Client: The target is the bacterial UPF0102 protein E3J79_02255.

Target sequence: MITKQKALGNRGEKLVADKLEKQGFTILARNYRKQFGEIDLIASNKDLLIFVEVKLRSSNNIDLAELIVPVKQRRISAAAKAYIAEKNYTNKFCRFDVALIYTAADTPCITYIANAFYVCD

Starting minibinder: MKKNKLFIIIDKNPLDKDGKDIKFVYEFELGYEDDDGDIKYKVVAAIKKKPSKEKLKKILEIVEKAGEKAKDFKEEDYQKIKEEIKKVLKQ

Modelled complex:
């Protein structure tokens, strides 16, 4: 049985991807996974290669302290570096974004945070 | 939930038309998904201060009420919602 919260989260992830496409991004990968890290969405436009972490939340607070802990940032960064090497995307600017999907209400609410963190080792 | 076709997106540091970040800006977009699954986005406000939790709650209530009633989403509907949201953001 799919819960209301899970259904809203699934729709929110779809809406994030649709939003990026409308902004001129091409979705390159979904749920890109390595043993050492994972990225929910990877997209590119002419100048940018972006790596998006999608988080489900019950709070509508836009507080960066609740976003991505350093361990998770390192795992996302490692997966991003692997993707760049595998696909030869060495000539684009890279950016790490976070999409927060508020799931406590019937209406989807998405907070999109560009440049949420920087690549890290 | 196909019934509620309206939603809100808050972009922190949104991109301009040239793909460059507009730093220190929170941009509010109203999204509408039609019966064919096509989605349209319209900017309703852009502010420099992080919106409070209480203001976000009020904005979500505005969008939810409008979405429960909407069968078609016309420009007049968008303008009404835009003004309601702007009023909340100015409080």

Consultant: All the structures and binding effects here come from computation, not from measurement.

Client: What does the binder swap K12V do?

Consultant: It ranks higher and becomes the baseline. Both residues, in the binder's first strand, make backbone hydrogen bonds to target Y112 and A114 and touch I113. Valine also reaches target L64, as binder F24 now does. A compact, strand-favoring hydrophobe probably suits this greasy patch better than lysine.

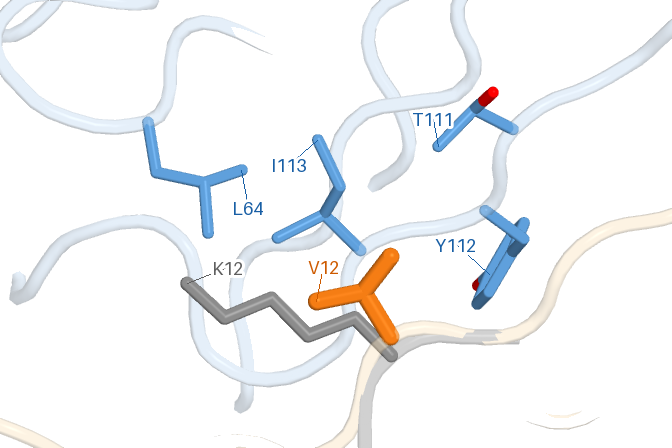
K12V with target L64, T111, Y112 and I113; the old side chain is gray, the new one orange and the target's residues blue. These views use one predicted model apiece and draw its polar contacts as dashes; the text goes by what most predictions agree on, which may be fewer bonds.

Client: And I8Y, in the same strand?

Consultant: The ranking hardly moves, so I8 stays. Tyrosine lies against target C109 and keeps the backbone bond to target I110 but loses the one to P108. Nearby gains and losses may cancel out.

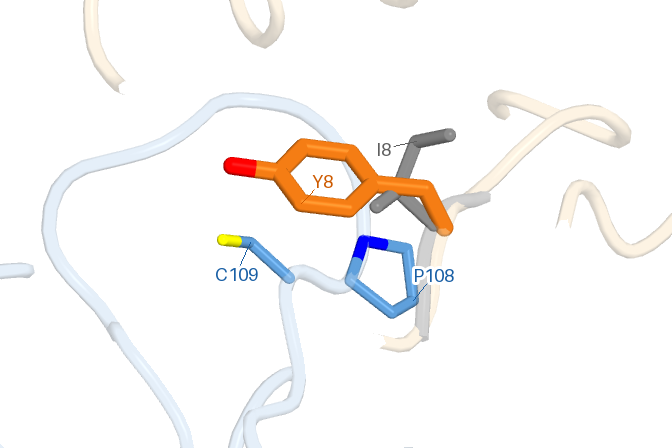
I8Y beside target P108 and C109.

Client: How about I10L?

Consultant: That mutant ranks lower. Leucine keeps the backbone bonds to target I110 and Y112 and the contact with T111, and adds I62. Elsewhere, binder L60 gains target A105, while binder V63 loses target T107 and binder E33 loses target K14. Isoleucine's branching may suit the strand better, though the contacts give no clear cause.

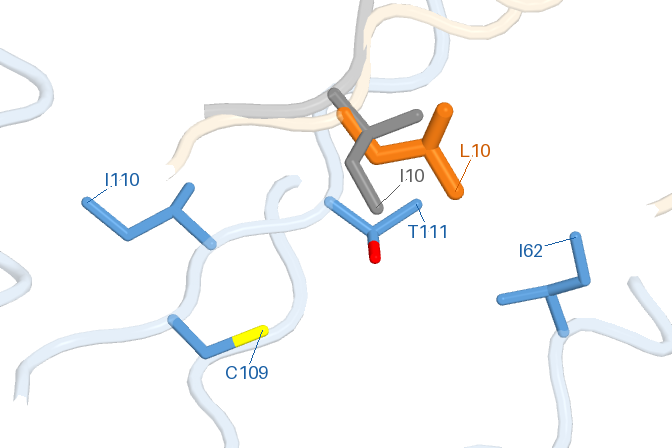
I10L with target I62, C109, I110 and T111.

Client: What if V12Y, I39R, P51M and K53Q go in together?

Consultant: They rank far lower, with no reliable placement on the target. In the baseline, binder V12, I39 and P51 rest against target L64, D18 and I62 respectively, while binder K53 only grazes the surface. Tyrosine might crowd valine's site, but no single swap can be blamed.

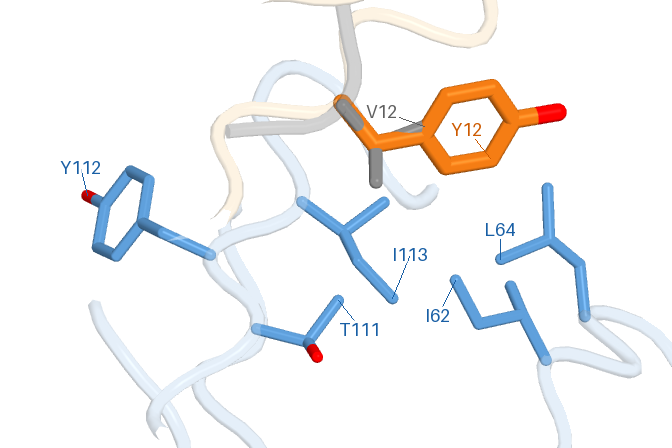
V12Y among target I62, L64, T111, Y112 and I113.

Client: What about K5Q, F7Y, F24L and L60S?

Consultant: This set ranks far lower, and its binding arrangement is uncertain. Binder K5 makes little contact, but F7 covers target L15 and P108, binder F24 meets target L64, and binder L60 meets target Y102 and C109. Making these hydrophobic side chains smaller or more polar plausibly erodes the packing.

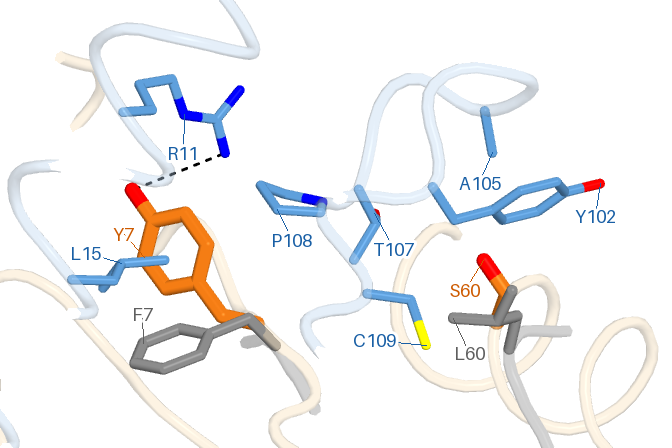
F7Y and L60S with target L15, Y102, P108 and C109.

Client: And I9Y, I10W, F24I and K50F?

Consultant: The mutant ranks lower. Binder Y9 adds target Y112 to its neighbors, and binder W10 preserves the strand pairing. However, binder I24 misses target L64, binder F50 loses lysine's hydrogen bond to the target I62 backbone, and binder D11 loses its salt bridge to target K19. Their separate costs are unknown.

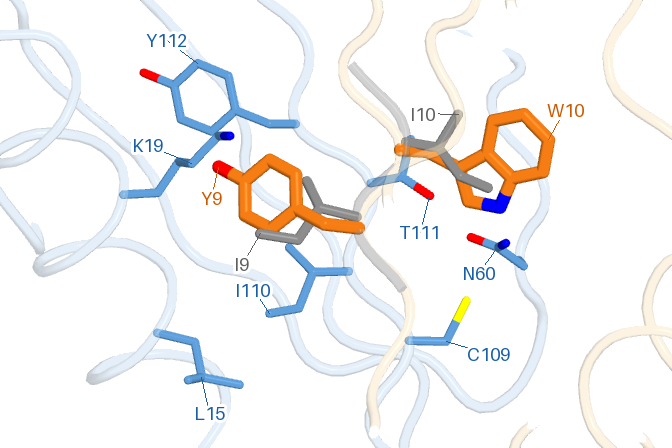
I10W and I9Y with target K19, I110, T111 and Y112.

Client: What does K50P do alone?

Consultant: It ranks level with the baseline and isn't kept. In this binder loop, proline gives up lysine's packing and hydrogen bond with target I62, while binder L56 picks up target C109. The lysine's contacts seem dispensable, or easily offset.

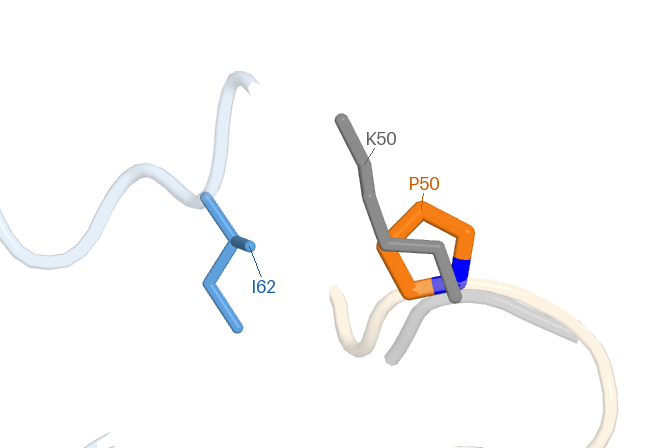
K50P near target I62.

Client: How do F7R, I10M, P14K and L56V fare?

Consultant: They rank far lower, and no dependable complex emerges. Arginine puts a charge where binder F7 covers target L15 and P108, and methionine replaces an isoleucine in the paired strand. Either could hurt, as could changing binder P14 near target N115 or shortening binder L56 beside target N60.

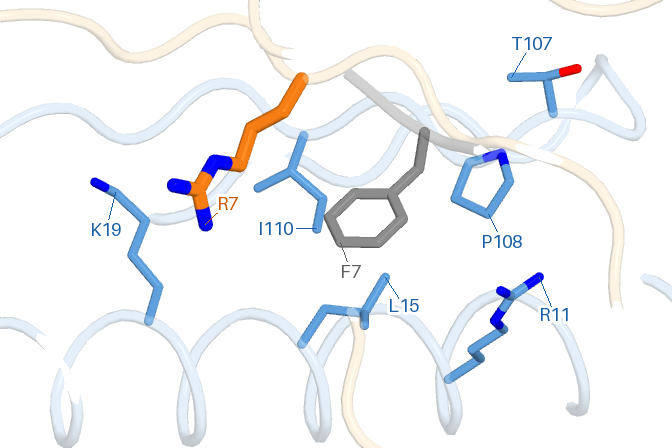
F7R laid onto the earlier design's pose, with target R11, L15, P108 and I110.

Client: And G37Q?

Consultant: This single swap ranks far lower, leaving the docking unresolved. G37, in the binder's third strand, has no lasting contact with the target, so contacts don't explain it. Perhaps the binder's fold needs a backbone shape that glycine adopts most easily.

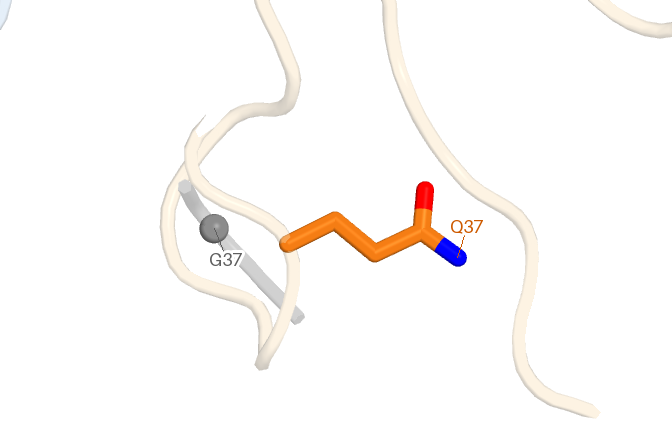
G37Q laid onto the earlier design's pose, with no target residue close enough to draw.

Client: What happens with I9K, I10Y, D11I and K57E?

Consultant: The combination ranks far lower, without a trustworthy bound structure. Binder I9 lies against target K19 and I110, and binder D11 pairs with that lysine. The swaps remove the acid and bring a positive charge alongside, which may repel. The bulkier Y10 and the change at binder K57, which just brushes target N60, can't be judged separately.

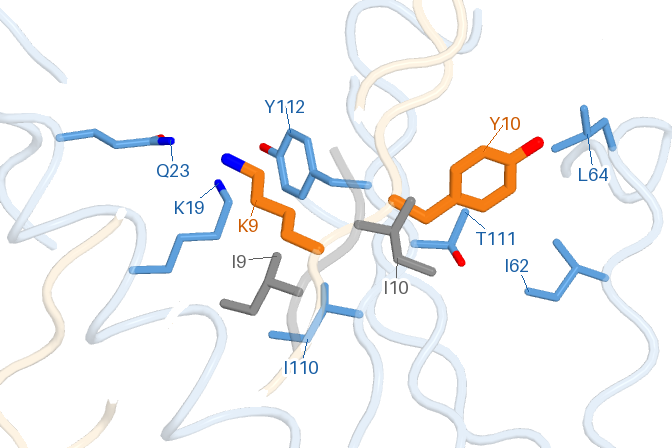
I10Y and I9K with target K19, I110, T111 and Y112.

Client: What about E33A?

Consultant: Alanine ranks lower. E33, in the binder's second strand, forms salt bridges with target R11 and K14, whereas alanine holds no contact. The I8Y and K50P mutants also lose the K14 bridge yet keep their rank, so the R11 pairing may matter more.

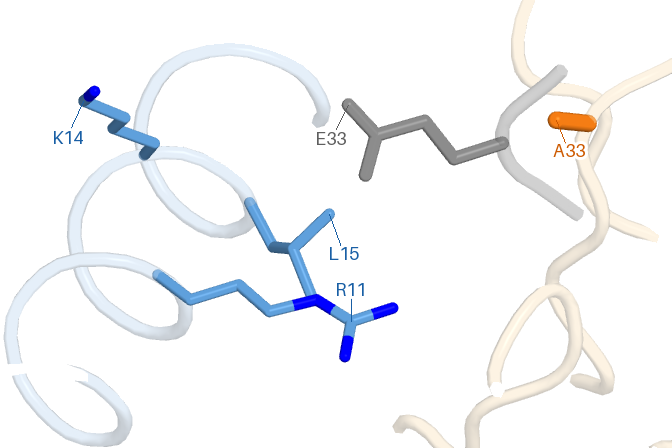
E33A with target R11, K14 and L15.

Client: And K57D, in the binder's helix?

Consultant: It ranks higher, joining K12V in the baseline. Lysine only skims target N60, while aspartate hydrogen-bonds to it. A short acceptor appears well placed for that asparagine's amide.

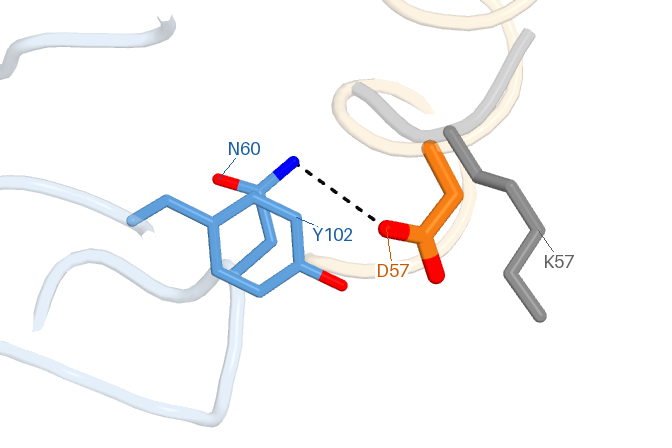
K57D with target N60 and Y102.

Client: What does E64D do, further along the helix?

Consultant: The rank is essentially unchanged, so the baseline keeps E64. Glutamate sits near the similarly charged target D106, and the shorter aspartate instead hydrogen-bonds to target T107. The neater chemistry brings no evident gain in predicted binding.

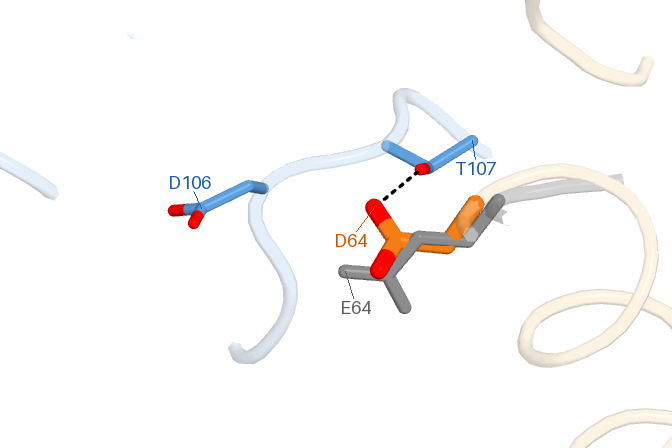
E64D beside target D106 and T107.

Client: How about V12W, P14L, Y26H and E29L?

Consultant: That mutant ranks far lower, and the binder shifts on the target. Binder W12 contacts target I62 in place of L64, while binder L14 gains target L64, I113 and A116. Binder H26 loses target I62, and binder L29 cannot keep glutamate's salt bridge to target K19. Binder F24, P51 and L60 also shed contacts, so added bulk may be displacing the existing fit.

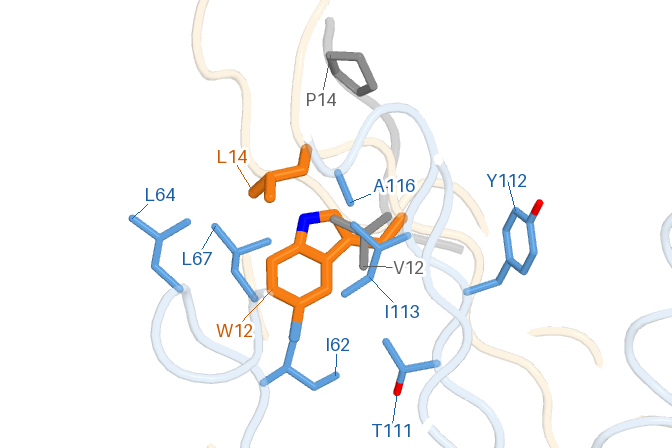
V12W and P14L with target I62, L64, I113 and A116.

Client: And L6W, F7Y, Y26D and L60R?

Consultant: Together they rank far lower, with no credible docked model. Binder L6 is peripheral, but Y26 touches target I62, and binder L60 nestles against target Y102, T107 and C109. Charges probably suit those packing sites poorly. F7Y again comes with other swaps, so its own effect remains unknown.

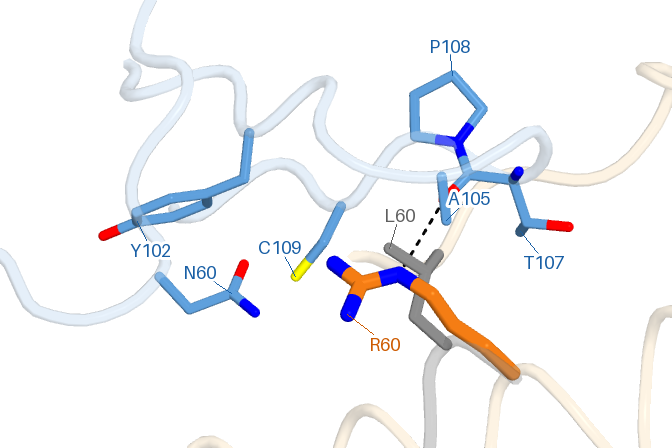
L60R with target Y102, A105, T107 and C109.

Client: What does D11Y do?

Consultant: It ranks far lower. The salt bridge to target K19 disappears, and tyrosine finds no stable partner. Binder K3 and N4 also lose touch with target R11. A large ring seems a poor replacement for a smaller polar group here.

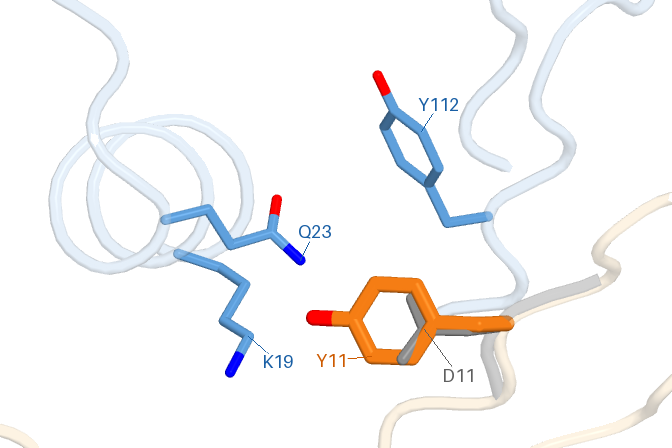
D11Y with target K19, Q23 and Y112.

Client: What about I9D, D11Q, P14R and E64D?

Consultant: This mutant ranks higher, and all its swaps enter the baseline. Where proline scarcely reaches the target, binder R14 hydrogen-bonds to target Y118 and the N115 backbone. Binder Q11 trades the salt bridge for packing against target K19 and a hydrogen bond to Q23. Binder D9 largely gives up isoleucine's contact with target K19, and binder D64 bonds to target T107. Elsewhere, binder I39 gains target L15, while binder V12 loses target L64. E64D alone is neutral, so the bonds from R14 and Q11 are plausible contributors, though neither is isolated.

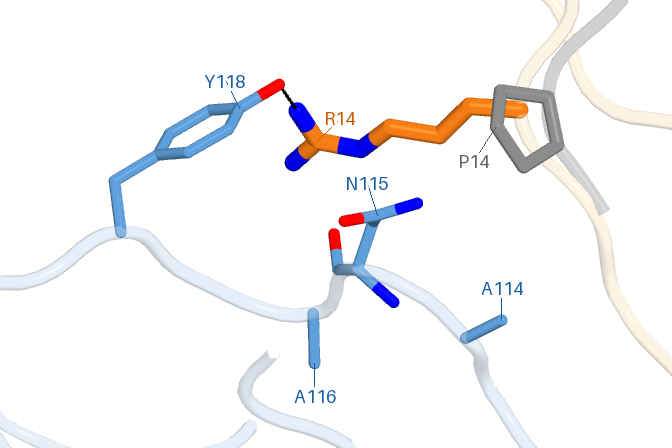
P14R with target A114, N115, A116 and Y118.

Client: Which design comes out best overall?

Consultant: The one carrying I9D, D11Q, K12V, P14R, K57D and E64D. It ranks far higher than the start, with a confidently predicted interface.

Final sequence: MKKNKLFIDIQVNRLDKDGKDIKFVYEFELGYEDDDGDIKYKVVAAIKKKPSKEKLDKILEIVDKAGEKAKDFKEEDYQKIKEEIKKVLKQ

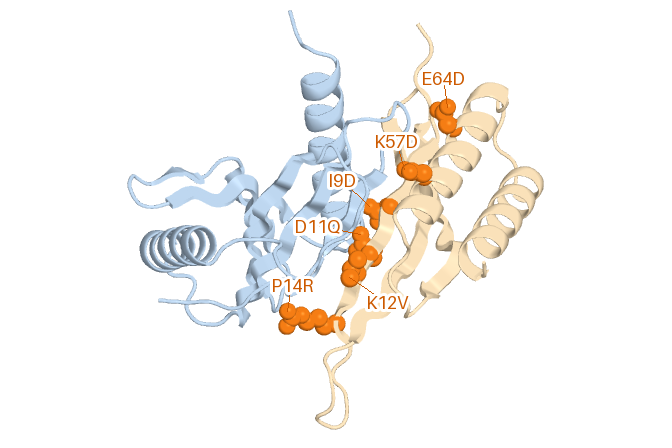
The whole final complex, with the target pale blue, the binder pale orange and side chains that differ from the start as orange spheres.

Client: So what does this target want from a binder?

Consultant: The predictions favor a strand whose positions 8, 10 and 12 pair backbone to backbone with target P108, I110, Y112 and A114. Branched hydrophobes suit it: isoleucine at 10, valine at 12 and isoleucine at 8, where tyrosine is tolerated. Around it, the favored design keeps binder F7 on target L15, binder F24 and Y26 on target L64 and I62, and binder L60 on target Y102 and C109, although those positions change only in groups.

Among polar contacts, the predictions favor glutamate at binder 33 facing target R11 and K14, and aspartate at binder 57 facing target N60. With less certainty, they support glutamine at binder 11 and arginine at 14. They argue against tyrosine at 11, leucine at 10, alanine at 33 and glutamine in place of binder G37, and against combinations that put large rings at 12 or charges at 7, 26 or 60.